# A nanobody against a polyhydroxyalkanoic acid system protein

The starting design was a nanobody (VHH) modelled on a polyhydroxyalkanoic acid system protein from Candidatus Accumulibacter. All structures and outcomes here are a prediction model's judgments, not laboratory measurements.

Target: MSDINIRRQHGKTRADARSSAEHMASELKEEFDLDYAWNGDVMRFKRPGLTGELSLDDSEVTLHIHLGFLLFALKPTIEREVHRFFDENFPT

Starting nanobody: EVQLVESGGGLVQAGGSLRLSCAASGFTIRGKLATWYRQAPGKEREWVAAILGPDIIEYADSVKGRFTISRDNSKNTVYLQMNSLKPEDTAVYYCNVEDLDRLGPESRYWGQGTQVTVSS

The predicted pose of the binder on its target:
Amino acid sequence: MSDINIRRQHGKTRADARSSAEHMASELKEEFDLDYAWNGDVMRFKRPGLTGELSLDDSEVTLHIHLGFLLFALKPTIEREVHRFFDENFPT
Amino acid sequence: EVQLVESGGGLVQAGGSLRLSCAASGFTIRGKLATWYRQAPGKEREWVAAILGPDIIEYADSVKGRFTISRDNSKNTVYLQMNSLKPEDTAVYYCNVEDLDRLGPESRYWGQGTQVTVSS
């Protein structure tokens, strides 16, 4: 109900995919004021009402976001913006 | 002029209590998301408590059961009651208010912070 899941083949080197993920994270931070940090090939991010993780391997990028009670009603808006930033940084 | 001003910080012994206040002027806090953050030197900031409405409240695990966030709309003020304080709670505490009807940095207001120091 309150989850956003995106999986995509990125078509990049792992280094380029990491740079794209970092750029997307900076856009999400500006838009939603979330904090993020890497642990290996997984980026975790959080703010009040939102947690998430982005995973990279050689071929795919995967994003999972969980919306808590504070942001539940805003899911359509948040999902639209998350997809926009994701598509900008990992175009098909 | 739009402003958030935190107060109530200070030095307290472990096990003690403090009450922080965040007074807003130039805009109304009713209906907005108010969040207390903290940042210790050399560490990343972290949120500790957030309130959107009387029954719409979340706490970080590290403070749950010890901290209580509340809001008085008639005084346009958000509070953080901090009980059972530990040295690990030492930080500058910041008040943040966010208009969830908007997005981007213009929807958010930050205070200047108030220092909380917990001695053992």

Numbering runs sequentially along each chain, without an antibody scheme. The nanobody's CDR1, CDR2 and framework surrounded target Pro48 and reached the loop bearing target Phe69 and Leu70. CDR3 lay along target Glu30 to Asp33, at a helix end. Binder Arg45 formed salt bridges with target Asp33 and Asp35, and binder Glu98 with target Arg47. Each design was made from, and compared with, the best so far, called the template.

## CDR1 and the CDR3 tip

The first design had serine in place of Thr35, a CDR1 residue resting against target Pro48. The calculation disfavored it. No reliable binding arrangement emerged, though threonine's methyl group may have helped seat the proline.

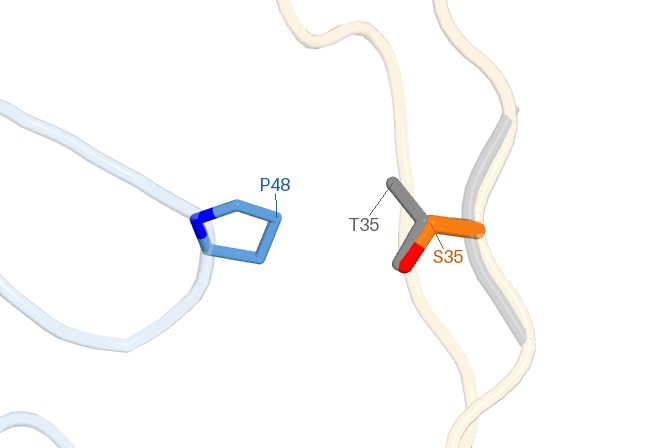
Serine in place of Thr35, overlaid on the earlier pose near target Pro48, with the old side chain gray, the new orange and the target blue. The close-ups each come from a single predicted structure, whose polar contacts are dashed; the discussion ignores those that don't recur across predictions.

Next came glycine in place of Leu103, which lay against target Glu31 and Phe32. Predicted binding was weaker. The model could not place this nanobody with confidence; lost hydrophobic surface and a looser CDR3 were plausible causes.

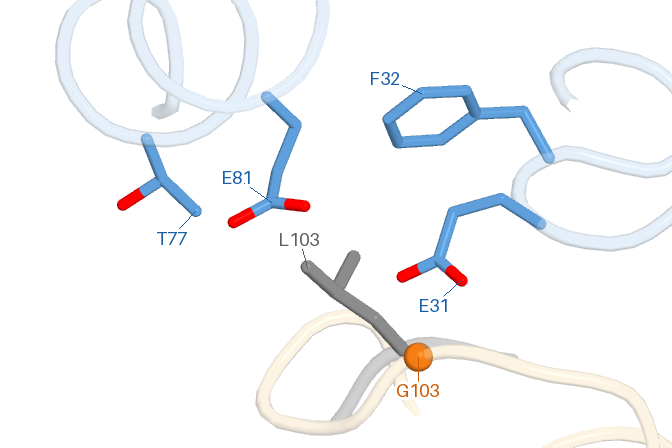
Glycine in place of Leu103, with target Glu31, Phe32, Thr77 and Glu81.

Valine in place of Leu33 altered a CDR1 contact with target Leu70. This was predicted to be damaging. The pose was uncertain, but the shorter valine may have fallen short of its partner.

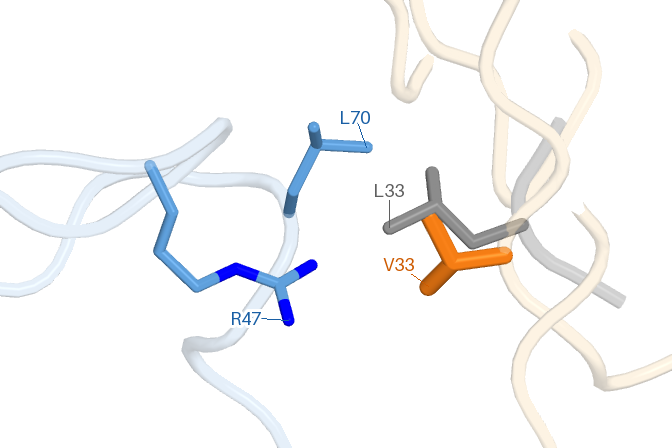
Valine in place of Leu33, with target Arg47 and Leu70.

Tyrosine in place of Gly104 changed a residue whose backbone hydrogen-bonded to that of target Glu31. The calculation disfavored it and settled on no dependable pose. Such a close approach may need glycine's small size or backbone freedom.

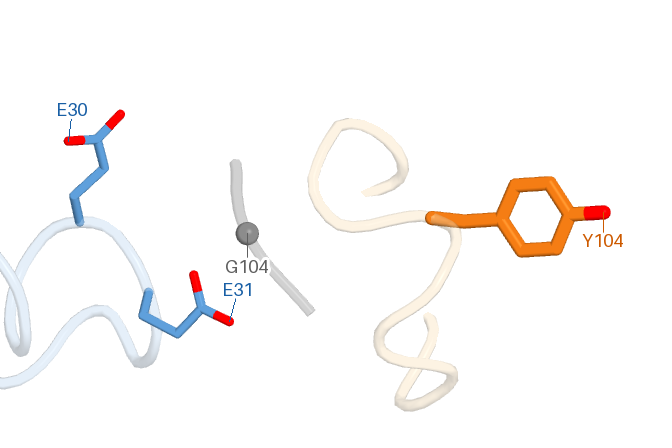
Tyrosine in place of Gly104, overlaid on the earlier pose beside target Glu30 and Glu31.

## Around target Leu70 and Leu74

In CDR2, arginine in place of Leu52 replaced a side chain that only grazed target Leu70. The change was predicted to be advantageous and entered the template. Arginine brushed target Leu70, Ala73 and Leu74, suggesting useful reach, although such light contacts explained little.

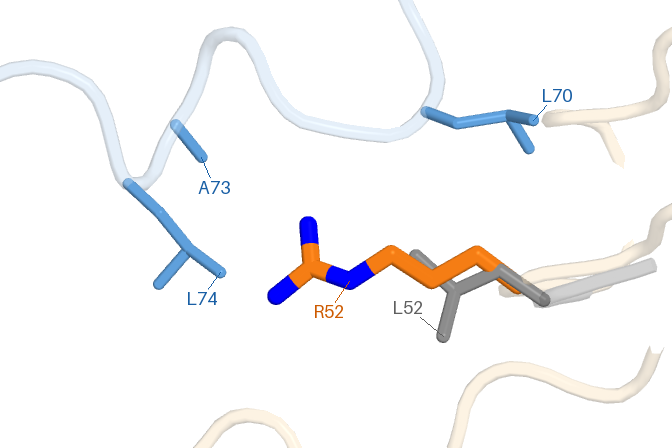
Arginine in place of Leu52, with target Leu70, Ala73 and Leu74.

The next design combined tyrosine in place of Lys32, which had no lasting target contact, with tryptophan in place of Leu103, which met target Glu31 and Phe32. Predicted binding was stronger, and both were kept. Tyr32 stayed off the interface, while Trp103 retained the old contacts and added target Leu74 and Ile78. Its broad ring plausibly bridged the hydrophobic surfaces of neighboring helices, but the changes were not tested separately.

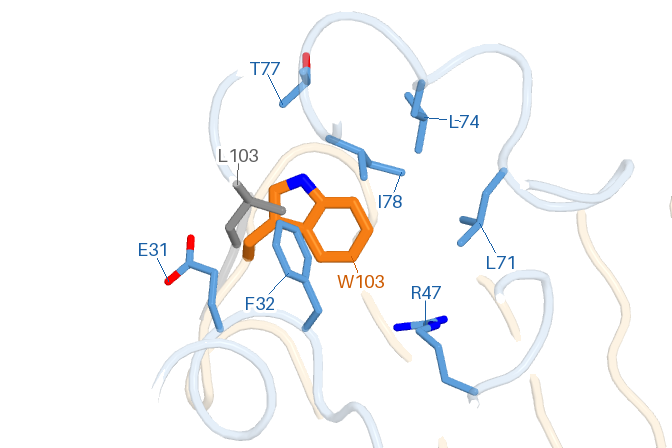
Tryptophan in place of Leu103, with target Glu31, Phe32, Arg47, Leu71, Leu74, Thr77 and Ile78.

## CDR3 along the helix end, with CDR1

Methionine in place of Leu33, the partner of target Leu70, came together with glycine in place of Arg108, which hydrogen-bonded to the backbone of target Glu30 and Glu31 and lay against target Asp33. The calculation strongly disfavored the pair. Met33 still met Leu70, now joined by binder Ala50, but Gly108 made no steady contact and binder Pro105 left target Glu30. Losing arginine's hold on the helix end seemed the likelier cause, without clearing methionine.

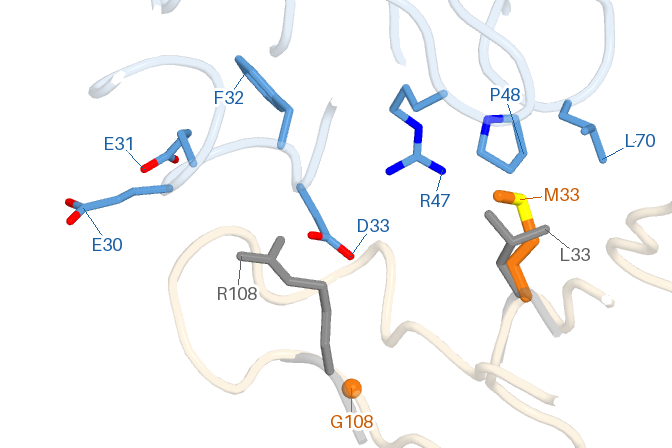
Glycine in place of Arg108 and methionine in place of Leu33, with target Glu30, Glu31, Phe32, Asp33, Arg47, Pro48 and Leu70.

Glutamine in place of Pro105 exchanged the ring that leaned on target Glu30. Predicted binding was weaker. Glutamine found no stable partner, and the loop may also have missed proline's rigidity.

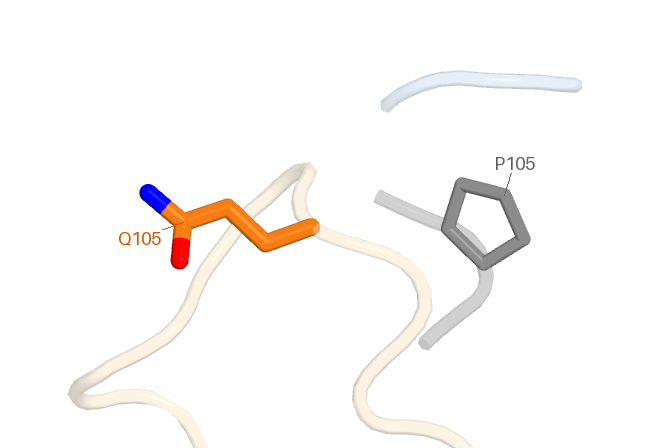
Glutamine in place of Pro105, with the old binder overlaid on the new pose and no target residue near enough to draw.

Lysine in place of Trp103 put a charge where the ring had touched target Glu31, Phe32, Leu74 and Ile78. This was predicted to be damaging. Lysine kept the Glu31 contact and formed a salt bridge with target Glu81, but approached the like-charged target Arg84. The ion pair apparently could not repay the lost hydrophobic contacts.

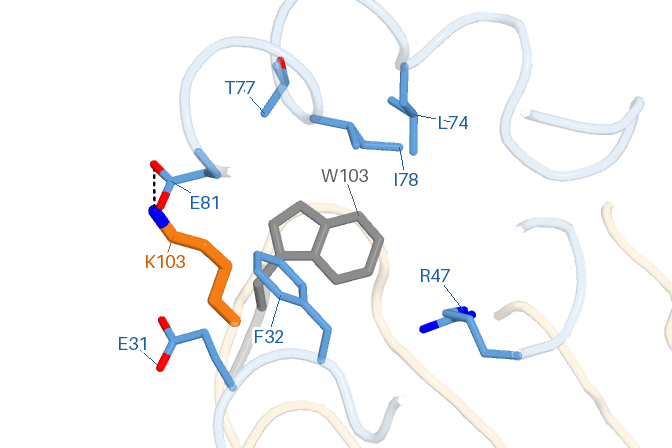
Lysine in place of Trp103, with target Glu31, Phe32, Arg47, Leu74, Thr77, Ile78 and Glu81.

## CDR2 and the CDR3 base

Aspartate in place of Pro54 changed a CDR2 position with no steady target contact. The calculation favored it, and it joined the template. Asp54 also stayed clear of the target, but binder Arg45 gained a hydrogen bond to the backbone of target Asp33 and closer contact with Asp35, while binder Ala50 rested on target Pro48. Any benefit was presumably indirect; local contacts did not explain it.

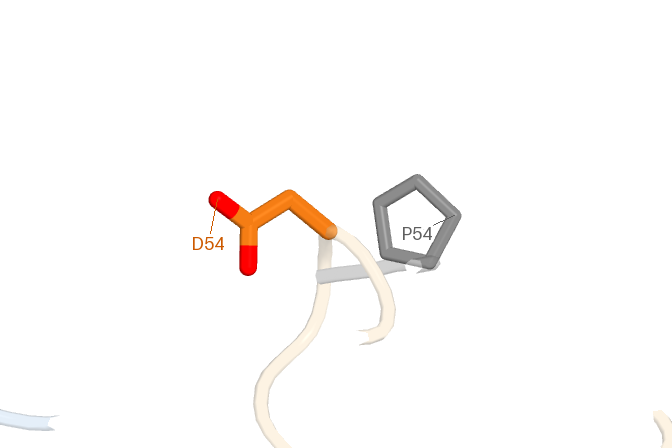
Aspartate in place of Pro54, with no target residue near enough to draw.

Proline in place of Arg108 removed a side chain that bonded to the backbone of target Glu30 and Glu31 and now also formed a salt bridge with target Asp33. Predicted binding was far weaker. Proline merely touched Asp33. Binder Arg45 lost its bonds to that aspartate, and binder Glu98 drew near its like charge, though Trp103 gained target Leu71. Like glycine, proline could offer neither positive charge nor hydrogen-bond donors to this acidic helix end, which probably explained the loss.

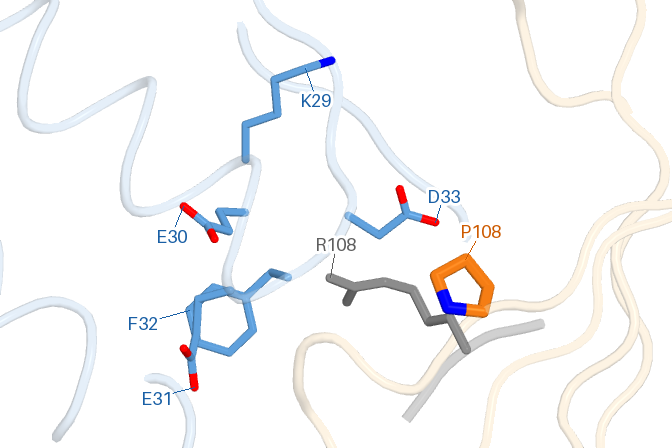
Proline in place of Arg108, with target Lys29, Glu30, Glu31, Phe32 and Asp33.

Serine in place of Ile56 shortened the CDR2 side chain covering target Phe69 and Leu70. The calculation disfavored it. Serine reached only Phe69, and binder Arg52 lost a hydrogen bond to that residue's backbone; binder Arg45 and Arg108 also lost bonds to target Asp33. A small polar group seemed poor cover for this hydrophobic pair.

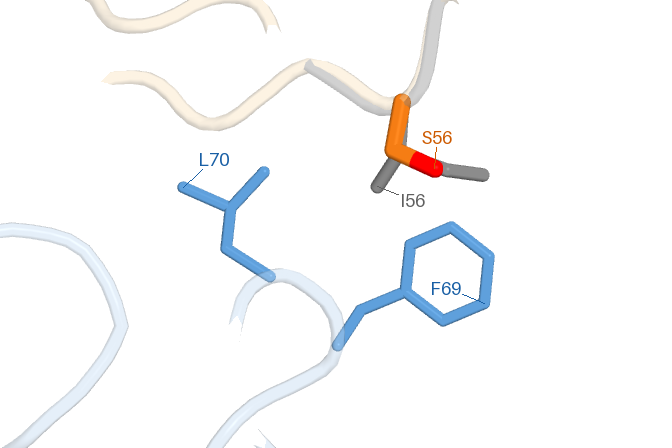
Serine in place of Ile56, with target Phe69 and Leu70.

Leucine in place of Ile56 presented a different shape to the same target pair. It was predicted to be tolerated, with no clear gain, so isoleucine stayed. Leucine touched both residues, although binder Arg45 lost its bond to the target Asp33 backbone and binder Ala50 left target Pro48. Hydrophobic bulk apparently mattered more than branching.

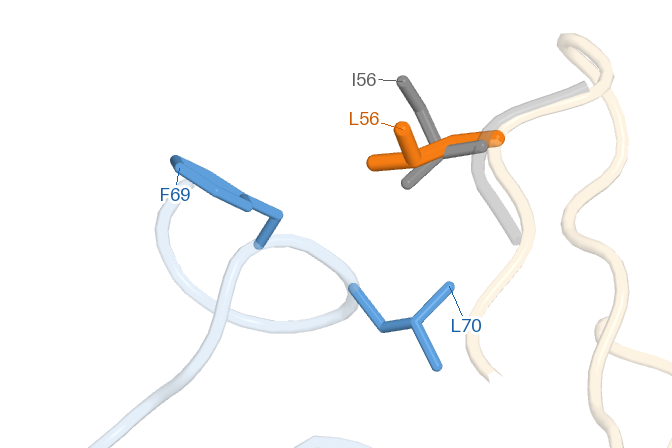
Leucine in place of Ile56, with target Phe69 and Leu70.

## The CDR3 turn and the flanking polar contacts

Arginine in place of Gly104 and lysine in place of Pro105 changed both the residue bonded to the target Glu31 backbone and the one touching target Glu30. The pair was predicted to be severely damaging. Arg104 made no steady contact, Lys105 only skimmed Glu30, binder Trp103 slipped off Glu31, and binder Arg45 lost its backbone bond to target Asp33. Together with the earlier single changes, this suggested that the turn's shape mattered more than charge complementarity.

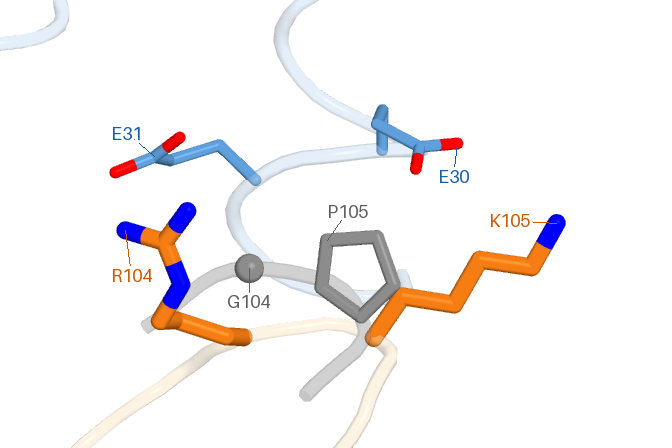
Arginine in place of Gly104 and lysine in place of Pro105, with target Glu30 and Glu31.

Leucine in place of Arg52 restored the original residue where arginine by now lay against target Leu70 and hydrogen-bonded to the backbone of Phe69 and Leu70. Predicted binding was weaker. Leucine only grazed Leu70, and binder Arg45 again lost its backbone bond. Arginine probably suited this loop by reaching backbone oxygens that leucine could not bond to.

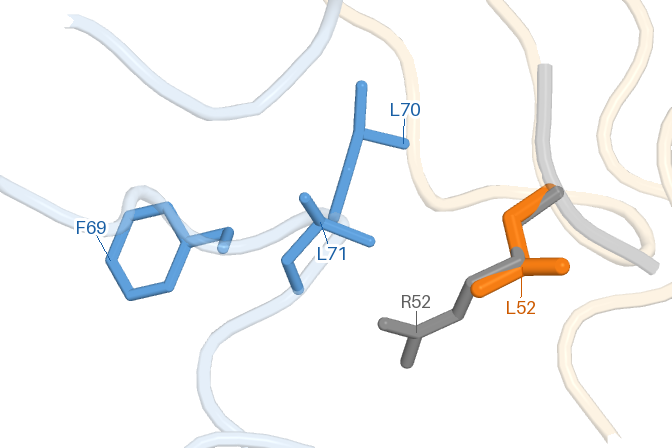
Leucine in place of Arg52, with target Phe69, Leu70 and Leu71.

Tyrosine in place of Glu98 replaced the salt-bridge partner of target Arg47. The calculation heavily disfavored it. Tyrosine bonded to the target Glu31 backbone and touched Phe32 and Asp33, and binder Asn96 gained a hydrogen bond to Asp33. However, binder Trp103 left Glu31, Pro105 left Glu30, and Arg45 lost its backbone bond. The ring probably unsettled CDR3 while leaving target Arg47 without its countercharge.

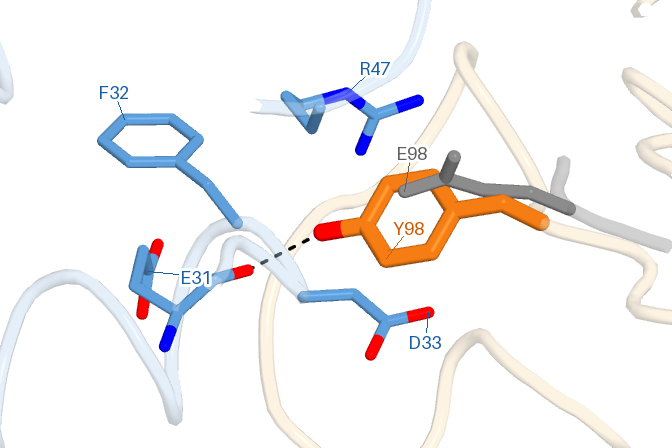
Tyrosine in place of Glu98, with target Glu31, Phe32, Asp33 and Arg47.

## What the target wants

The best design carried Tyr32, Arg52, Asp54 and Trp103. Its interface was modelled with confidence, and its predicted binding was far stronger than the starting design's.

Final nanobody: EVQLVESGGGLVQAGGSLRLSCAASGFTIRGYLATWYRQAPGKEREWVAAIRGDDIIEYADSVKGRFTISRDNSKNTVYLQMNSLKPEDTAVYYCNVEDLDRWGPESRYWGQGTQVTVSS

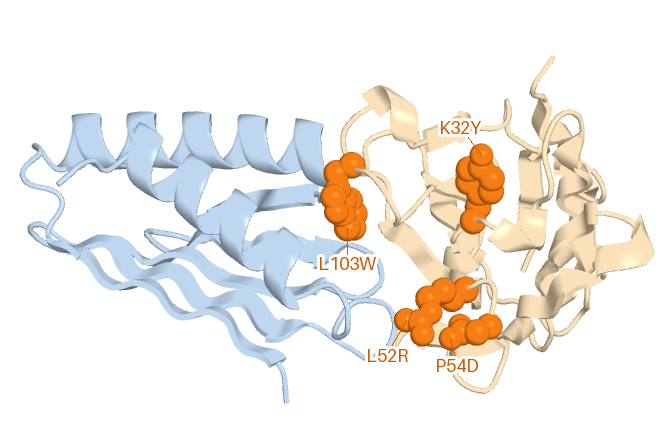
The final complex, with the target pale blue, the binder pale orange and side chains differing from the start as orange spheres.

The predictions favored hydrophobic cover from binder Leu33 on target Leu70, isoleucine or leucine at 56 on target Phe69 and Leu70, and a large nonpolar surface such as Trp103 across target Phe32, Leu74 and Ile78. Binder Thr35 was preferred to serine against target Pro48. Binder Tyr37, Trp47 and Ala50 also met that proline, and Leu100 met target Leu71 and Leu74, but these were never varied.

Among polar contacts, the calculation favored binder Arg108 at the acidic helix end, Glu98 opposite target Arg47, and Arg52 on the backbone of target Phe69 and Leu70, with the unvaried Arg45 paired to target Asp33 and Asp35. It disfavored shrinking the hydrophobic contacts, putting lysine at 103, removing the tested salt bridges, or replacing the binder's Gly104–Pro105 turn, even with charges opposite to the target's.